# Sequential redesign of a nanobody against a DUF6597 domain-containing transcriptional factor

The target is a bacterial DUF6597 domain-containing transcriptional factor.

Target sequence: MIRDNRVKVRFFAPPADLAPCISVLYRMEIDLPEGEVMTDYLHPEWCNLRFFARNLPRAEVADGTTIHGKRFLAAGPSSYPTRFQIGATRMWGLGLLPLGWARFIGVPAADFANTAADGEAEAAFAPFAPWCD

Starting nanobody, numbered sequentially along the chain, as the target is: QVQLQESGGGLVQPGGSLTLSCAASGYIHLIAIIGWFRQAPGKENEGVAAIDTGGGSTTYADSVKGRFTISRDNAKDTVYLRMNSLKPEDTAIYYCASIMRGIPRSSGYHYWGQGTQVTVSS

Predicted structure:
């Protein structure tokens, strides 16, 4: 399968003192004509916090409902691909290792398995709320 | 970013064996799938084999099933393609490539090696 040039991603190493907690920082840009939406999937992943600048995504979550209109999505560990829709945007992402989840989030990761939460509404993600700005 | 380097290509007689290696570096934890592809002169790029880095499950093209085996050595961050019972039609440049976690799946294989030549000829 050939690479789709509509998606640009760059990975960054976390600060050394956070490396036991954070697996990666990344920036992603999705280039689509204005008004166009892609429907796609994310491969199963360990926990990710995602911060979107515009054209906020819609994602399917556990129990069959859709989360949408949130600029901060906090995703727990997933065991199957996550279906989502998104328009042209720029976003930042942060991968948490188990130690980072335990230290900064503190609630059982299983409570967020195969789902995502509004990171601005859930108290557990308060340490990362300033990242929305 | 991720870098992939193939090795192990060469000239081999029909019926022979060869093992290719794909060494990955940079953000290796983010790799979801490593795949092997091949391209013969005048032909389209063809998927050969792939391995899931999470669960280790494997897939193969029908043309190589039973002859080729993909495997992984996590200690060395290397994926292997063991090729047995080689035929002249297996002659191609072989590439390894990676699918990354955290980005849209339809983006395909984001990172590609430079390729290694395999020639099966008497």
């Amino acid at each position: 399968m050939i690479r789709d040039n509509r998606v640009k991603v760059r990975f960054f190493a976390p600060p050394a003192d956070l490396a036991p907690c954070i697996s990666v920082l990344y920036r992603m840009e999705i280039d689509l004509p204005e008004g166009e939406v892609m429907t796609d999937y994310l491969h199963p992943e360990w926990c990710n916090l995602r911060f979107f600048a515009r054209n906020l995504p819609r994602a399917e979550v556990a129990d069959g409902t859709t989360i949408h209109g949130k600029r901060f999505l906090a995703a727990g560990p997933s065991s199957y691909p996550t279906r989502f829709q998104i328009g042209a945007t720029r976003m930042w992402g942060l991968g948490l290792l188990p130690l980072g989840w335990a230290r900064f989030i503190g609630v059982p990761a299983a409570d967020f398995a195969n789902t995502a939460a509004d990171g601005e509404a859930e108290a557990a993600f308060a340490p990362f709320a300033p990242w929305c700005d | 970013q991720v870098q992939l380097q193939e090795s192990g290509g060469g000239l081999v007689q029909p019926g022979g064996s060869l093992t290719l290696s794909c060494a990955a570096s940079g953000y290796i934890h983010l790799i979801a799938i490593i795949g092997w592809f091949r391209q013969a002169p005048g032909k389209e790029n063809e998927g050969v084999a792939a391995i899931d880095t999470g669960g280790g499950s494997t897939t193969y093209a029908d043309s190589v099933k039973g002859r080729f085996t993909i495997s992984r050595d996590n200690a060395k961050d290397t994926v292997y393609l063991r090729m047995n019972s080689l035929k002249p039609e297996d002659t191609a440049i072989y590439y390894c490539a990676s699918i990354m976690r955290g980005i849209p799946r339809s983006s395909g294989y984001h990172y590609w090696g430079q390729g290694t030549q395999v020639t099966v000829s008497s």

All structures and all changes in binding described here are computed; none has been measured.

## 1. I103Y and R105H

Trial 1 makes two CDR3 mutations in the starting design, I103Y and R105H. Predicted affinity falls sharply, and the template stays as it was. In the template, I103 lies against the target's V9 and M28. R105 hydrogen-bonds through its backbone to D40 and Y41 of the target, and its side chain rests on Y41 and H43. The variant has no dependable modelled pose, so its new contacts can't be read. Tyrosine's larger, more polar side chain may suit the greasy V9/M28 site less well, though the two mutations aren't separated.

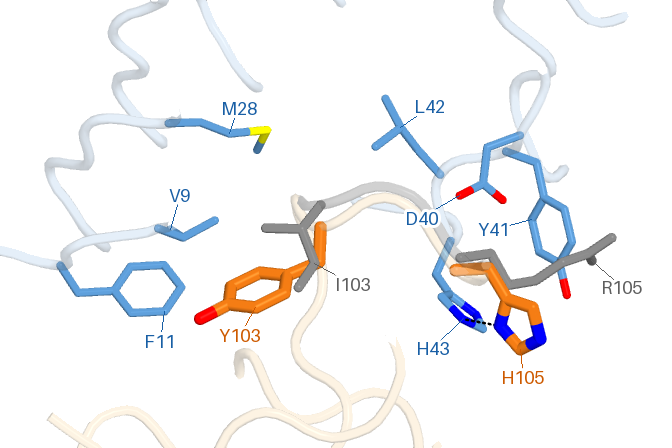
Close-up of I103Y and R105H, with the old side chains in gray, the new ones in orange and target residues, including V9, M28, D40, Y41 and H43, in blue. Each close-up shows one of several predicted models, with close polar atoms joined by dashes; only those that persist from model to model count as bonds in the text.

## 2. R101F and Y111A

Trial 2 combines R101F and Y111A, both in CDR3. Predicted affinity is far lower, so neither mutation is kept. The side chain of R101 hydrogen-bonds to the backbone of the target's P44, while Y111 covers the target's F11. Phenylalanine has no polar group to replace the first contact, and alanine offers little surface for the second. Either loss could contribute, but the model gives no trustworthy placement that would show which matters more.

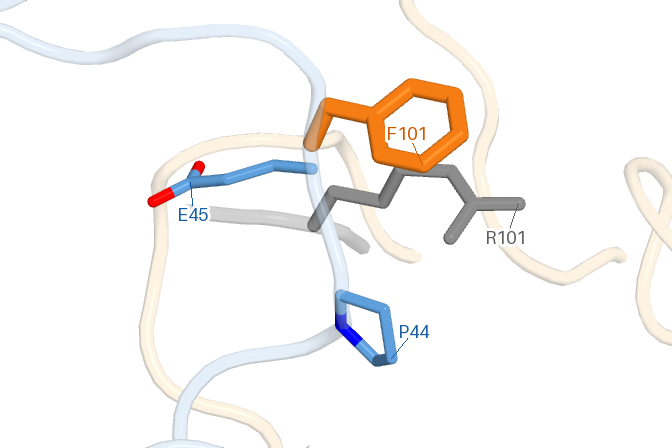
Close-up of R101F, with the target's P44 and E45.

## 3. Y27F and A32Y

Trial 3 changes two CDR1 residues, Y27F and A32Y. Predicted affinity rises, and both mutations enter the template. Y27 hydrogen-bonds to the backbone of the target's F11 and A13 and packs against F11, F12 and V24. F27 gives up those hydrogen bonds but keeps the packing and adds A13. At position 32, alanine touches only the target's H43, whereas tyrosine reaches both H43 and P44. The broader contact of the larger side chain probably helps. Elsewhere, I103 trades the target's M28 for F11, W112 gains M1, M100 loses F11, and H110 loses its hydrogen bond to R3.

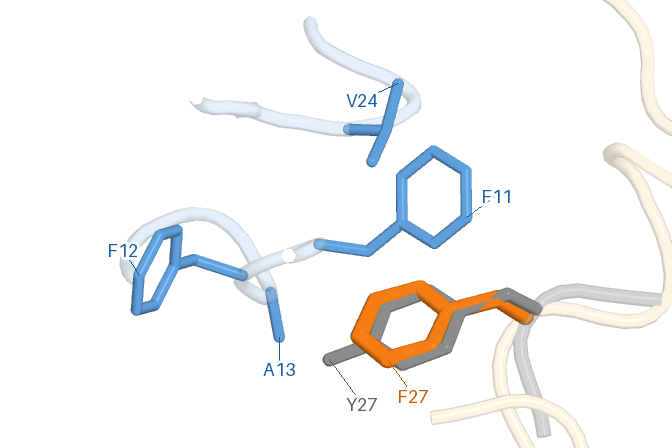
Close-up of Y27F, with the target's F11, F12, A13 and V24.

## 4. Y32H and Y109H

Trial 4 introduces Y32H in CDR1 and Y109H in CDR3. It is predicted to bind much more weakly than the template, which is left unchanged. Y32 packs against the target's H43 and P44; Y109 makes only marginal contact with the target's R3. Histidine is smaller and more polar than tyrosine, so it may cover the H43/P44 surface less well. No reliable pose emerges for the variant, and the share of each mutation remains unknown.

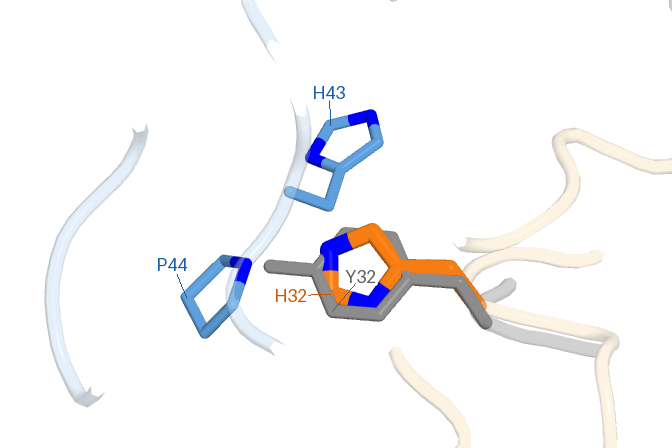
Close-up of Y32H, with the target's H43 and P44.

## 5. Y32I and G108Y

Trial 5 pairs Y32I in CDR1 with G108Y in CDR3. Predicted affinity drops by a wide margin, and the template stands. I32 still touches the target's H43 but loses P44. G108 has no lasting target contact, while Y108 packs against the target's M1, I2 and D4. Those additions come with a shifted pose: Q1 loses the target's F11, F27 loses V24, and H29 loses its hydrogen bond to the backbone of S23. M100, G102 and I103 gain contacts with the target's F11, R50 and Y26, respectively. A bulky residue in place of glycine may force the shift, which would make the new contacts costly.

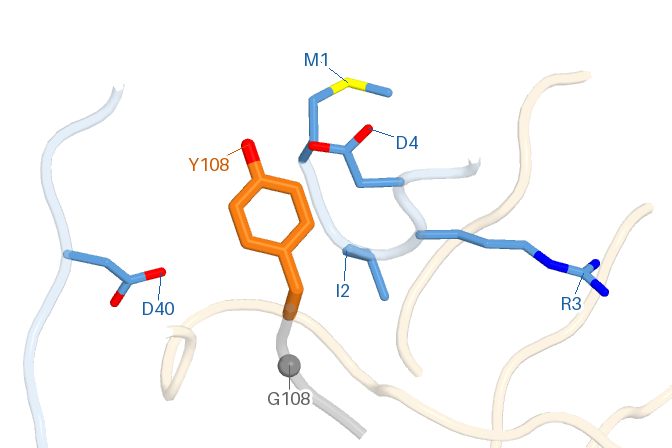
Close-up of G108Y, with the target's M1, I2 and D4.

## 6. Y32E and R101W

Trial 6 tests Y32E in CDR1 alongside R101W in CDR3. Predicted affinity falls, and both mutations are dropped. E32 keeps only slight contact with the target's H43 and P44, where Y32 packs firmly. W101 loses the hydrogen bond that R101 makes to the backbone of P44, but spreads over the target's V24, Y26, E45, N48 and G95. M100 also gains F11, while I99 loses H43, R105 loses its backbone hydrogen bond to D40, and W112 loses M1. The small, charged glutamate is probably a poor substitute for tyrosine's broad ring, but the pair can't be untangled.

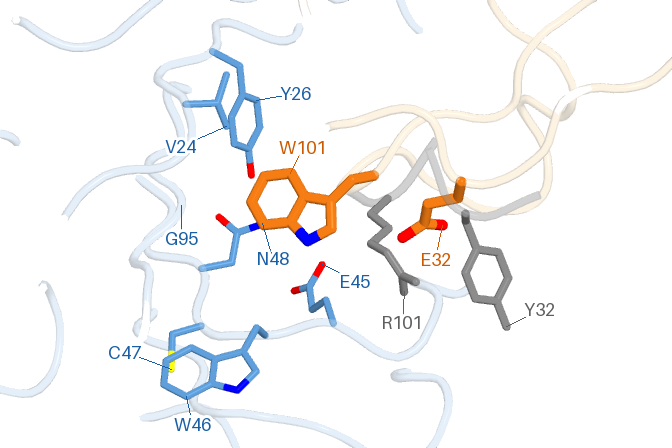
Close-up of Y32E and R101W, with target residues including V24, Y26, E45, N48 and G95.

## 7. I103L and P104A

Trial 7 alters two neighbors in CDR3, I103L and P104A. The predicted loss of affinity is large, and the template carries on unaltered. I103 packs on the target's V9 and F11. P104 is more deeply engaged, touching the target's V7, M28, M38, D40 and F84. Alanine is smaller than proline and would probably fill that site less completely. With no settled pose for the variant, the contribution of I103L is unclear.

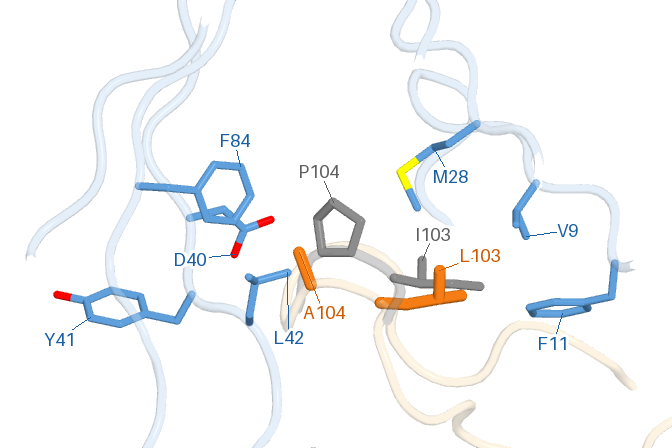
Close-up of I103L and P104A, with target residues including V9, F11, M28, D40 and F84.

## 8. F27Y and S106H

Trial 8 returns position 27 to its starting residue with F27Y and adds S106H in CDR3. Predicted affinity is far lower, so F27 and S106 remain. F27 packs on the target's F11, F12, A13 and V24. S106 hydrogen-bonds to the target's D40 through both its backbone and its side chain. Since the starting design also carries Y27, the bulk of histidine at 106 is a plausible source of trouble. That remains an inference, because the variant's placement is uncertain.

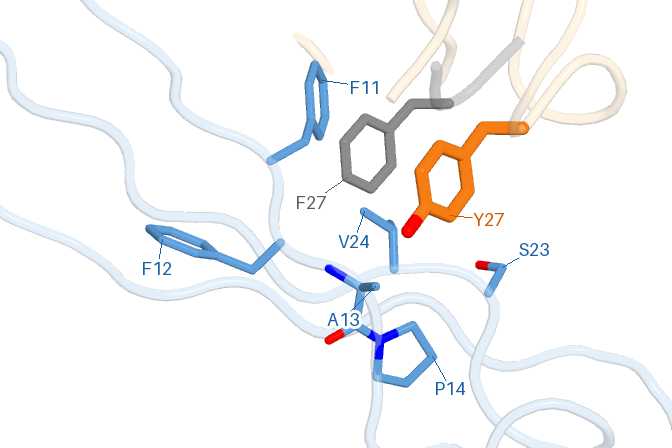
Close-up of F27Y, with the target's F11, F12, A13 and V24.

## 9. G102V and S106G

Trial 9 joins two CDR3 mutations, G102V and S106G. Predicted affinity is higher, and both are carried forward. G102 only grazes the target's M28, L42, E45 and R50, while V102 packs on Y26. G106 loses the side-chain hydrogen bond of S106 to the target's D40 but keeps the backbone one. W112 gains the target's R3, while P104 gives up V7 and M38. The added hydrophobic surface of valine may outweigh these losses, though S106G could also contribute.

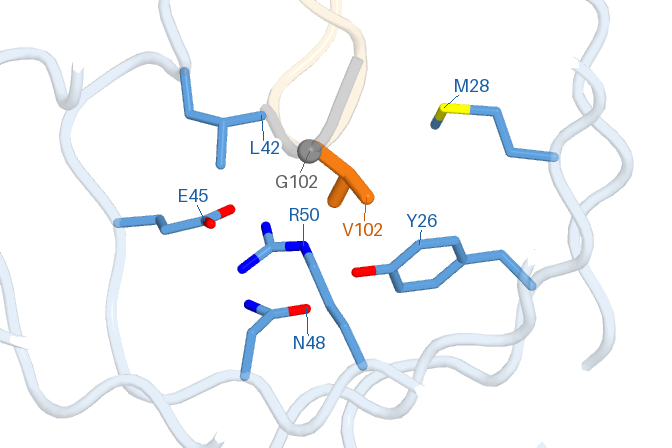
Close-up of G102V, with target residues including Y26, M28, E45 and R50.

## 10. F27W and P104A

Trial 10 puts F27W in CDR1 together with P104A in CDR3. Predicted affinity plunges, and the template is retained. F27 sits against the target's F11, F12, A13 and V24, and P104 now contacts M28, D40 and F84. Tryptophan may be too large for a site that phenylalanine already fills, while alanine leaves less surface at 104. The variant can't be placed with confidence, so these effects can't be told apart.

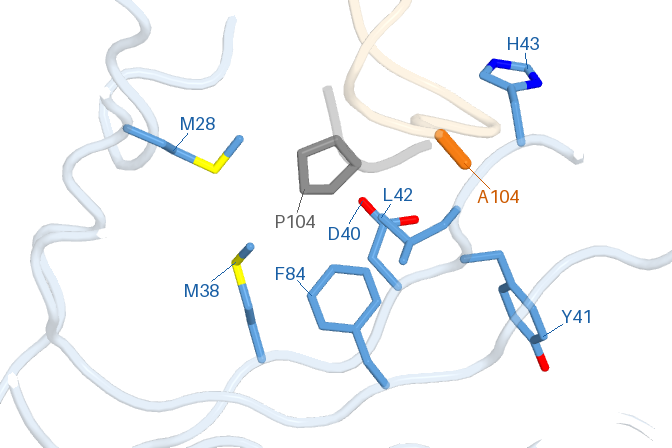
Close-up of P104A, with target residues including M28, D40 and F84.

## 11. F27V, M100E and R105Q

Trial 11 changes three residues: F27V in CDR1, and M100E and R105Q in CDR3. Predicted affinity falls steeply, and none of the three is adopted. F27 packs on the target's F11, F12, A13 and V24, and M100 also lies on F11. R105 bonds through its backbone to the target's D40 and Y41 and packs on Y41 and H43. M100E would set a negative charge against a hydrophobic ring, a likely penalty. The model yields no firm pose, and three simultaneous mutations leave the cause open.

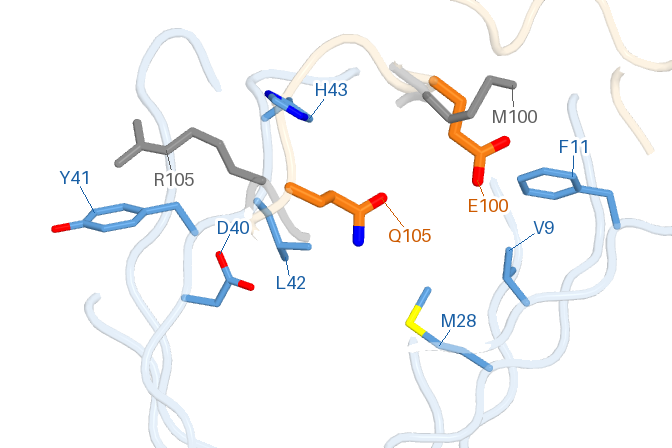
M100E and R105Q laid onto the template's pose, with target residues including F11, D40, Y41 and H43.

## 12. F27L and I103L

Trial 12 places leucine at two positions, F27L in CDR1 and I103L in CDR3. The variant is predicted to bind less tightly, and the template holds. L27 keeps the target's F11 and A13 but loses F12 and V24, perhaps because leucine lacks phenylalanine's broad ring. L103 keeps V9 and exchanges F11 for M28. P104 regains the target's V7 and M38, but Y111 loses F11 and W112 loses R3. Either leucine could be responsible.

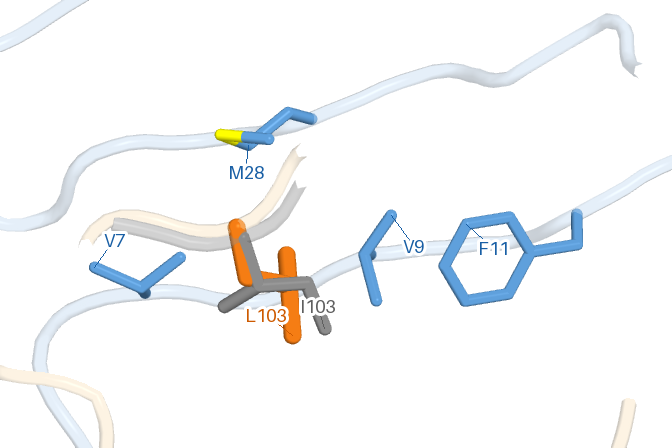
Close-up of I103L, with the target's V7, V9, F11 and M28.

## 13. R105G, S107K and Y111F

Trial 13 makes three CDR3 mutations: R105G, S107K and Y111F. Predicted affinity rises, and all three join the template. G105 loses the packing of R105 on the target's Y41 and H43 and its backbone bond to D40. It keeps the backbone bond to Y41 and gains one to H43. K107 packs on D40, where S107 had only fleeting contact, and F111 touches V9 as well as F11. Opposite charges on K107 and the target's D40 probably help. V2 gains F11, and V102 forms backbone hydrogen bonds to Y26 and R50; I99 loses H43 and H110 loses V9. The gain belongs to the set, not to any one member.

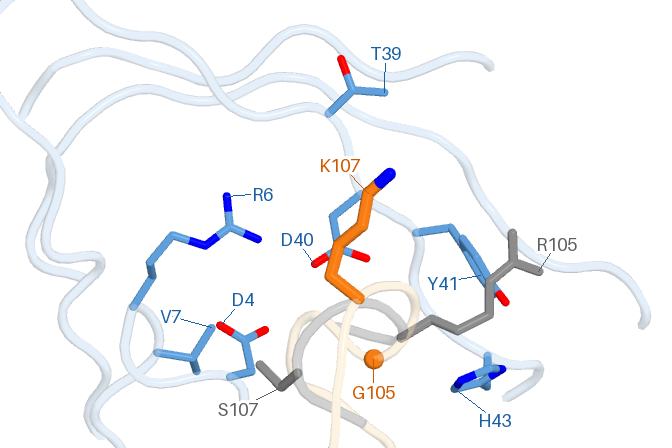
Close-up of R105G and S107K, with target residues including D40, Y41 and H43.

## 14. F27R and Y109R

Trial 14 introduces two arginines, F27R in CDR1 and Y109R in CDR3. Predicted affinity is much lower, and the template is unchanged. F27 covers the target's F11, F12, A13 and V24, while Y109 forms backbone hydrogen bonds with I2 and D4. Arginine's charge is likely to be unwelcome on the largely hydrophobic surface facing position 27. How Y109R affects the neighboring backbone contacts can't be judged without a credible pose.

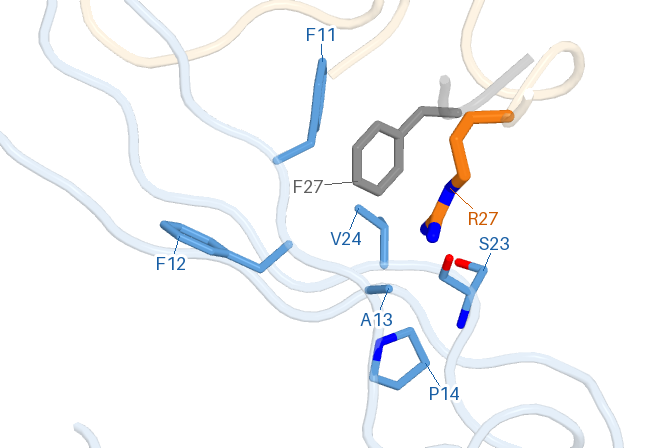
F27R laid onto the template's pose, with the target's F11, F12, A13 and V24.

## 15. Y32F, G106A and K107Y

Trial 15 combines Y32F in CDR1 with G106A and K107Y in CDR3. Predicted affinity falls, so all three are set aside. F32 retains the target's H43 but loses P44. A106 keeps its backbone hydrogen bond to D40 and adds packing on Y41; Y107 likewise packs on both D40 and Y41. The contacts alone don't account for the decline. One possibility is that removing lysine's positive charge beside D40 costs more than the added packing returns.

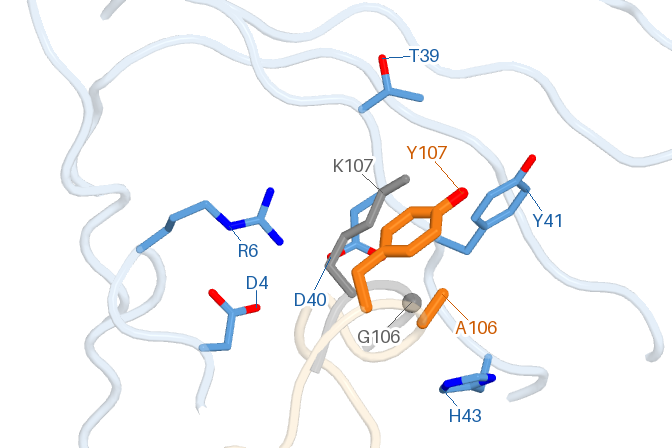
Close-up of G106A and K107Y, with target residues including D40, Y41 and H43.

## 16. I28T, G55D and H110T

Trial 16 spans three loops with I28T in CDR1, G55D in CDR2 and H110T in CDR3. The predicted drop in affinity is large, and the template persists. Of the three original residues, only H110 has a steady target contact, packing on V7. Threonine is smaller and may cover V7 less well, but that hardly explains so large a fall. The variant's pose is too uncertain to supply another reason.

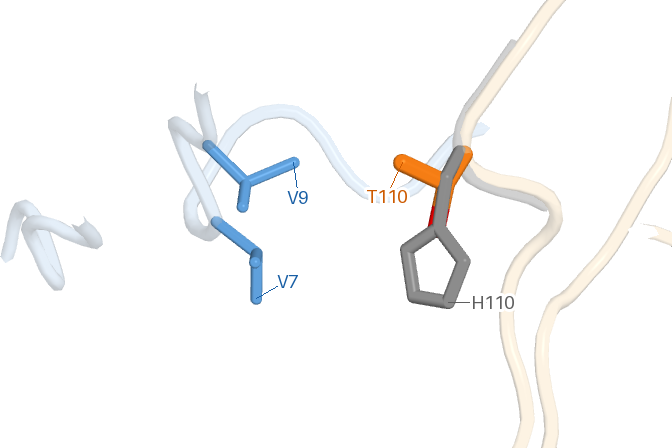
H110T laid onto the template's pose, with the target's V7 and V9.

## 17. G54R and S57T

Trial 17 alters CDR2 with G54R and S57T. Predicted affinity is essentially unchanged, and the template is kept. Neither original residue has a steady target contact. R54 only brushes the target's P44, and T57 still makes no lasting contact. V102 and K107 gain backbone hydrogen bonds to the target's E45 and D40, without a predicted benefit. These two positions are probably too peripheral to matter much.

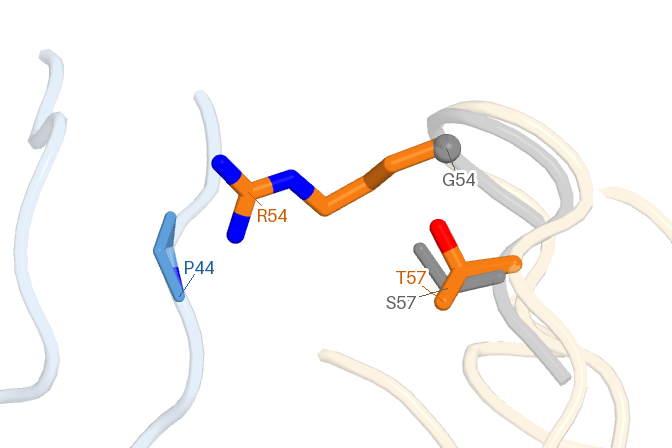
Close-up of G54R and S57T, with the target's P44.

## 18. I28T and H110T

Trial 18 repeats I28T and H110T without G55D. Predicted affinity again falls far below that of the template, which remains in place. The large loss therefore doesn't require G55D. H110 packs on the target's V7, while I28 has no steady target contact, so the smaller threonine at 110 is one possible cause. I28T could instead disturb the binder itself; the contacts can't decide, and the pose is again unreliable.

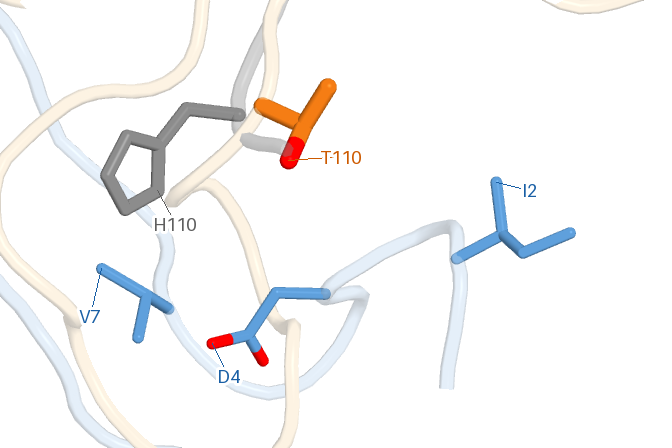
H110T laid onto the template's pose, with the target's I2, D4 and V7.

## The final design

The best design overall is the one from trial 13. It carries Y27F, A32Y, G102V, R105G, S106G, S107K and Y111F, and its predicted affinity is far higher than that of the starting nanobody.

Final nanobody: QVQLQESGGGLVQPGGSLTLSCAASGFIHLIYIIGWFRQAPGKENEGVAAIDTGGGSTTYADSVKGRFTISRDNAKDTVYLRMNSLKPEDTAIYYCASIMRVIPGGKGYHFWGQGTQVTVSS

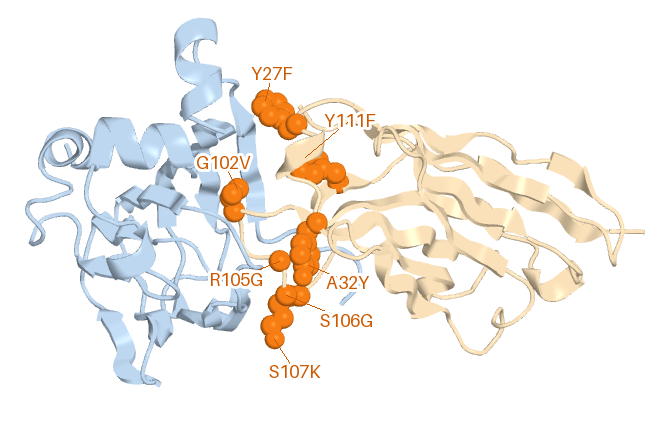
The whole final complex, with the target in pale blue, the binder in pale orange and the side chains that differ from the start as orange spheres.

## What this target wants from a binder

The predictions favor a hydrophobic, aromatic CDR1 against the target's F11, F12, A13 and V24. Phenylalanine at 27 is the best residue found; tyrosine, tryptophan, valine, leucine and arginine all appear in weaker variants, always with other mutations. At 32, tyrosine suits H43 and P44, while histidine, isoleucine, glutamate and phenylalanine all accompany losses.

In CDR3, the safest course is to keep I103 and P104 on the hydrophobic strand surface around V7, V9 and M28. Tyrosine or leucine at 103, and alanine at 104, occur only in weaker variants. R101 is worth keeping for its bond to the backbone of P44, and an aromatic residue at 111 for F11. A charge at 100, also facing F11, looks risky.

Around the target's D40 and Y41, backbone hydrogen bonds matter. Glycine at 105 and 106 preserves some of them, and lysine at 107 adds a charge that suits D40. Valine at 102 adds contact with Y26. These changes arrived in groups, so their separate worth is unknown. Bulk at 108, replacement of Y109 and the pairing of I28T with H110T are best avoided, while positions 54 and 57 appear to offer little.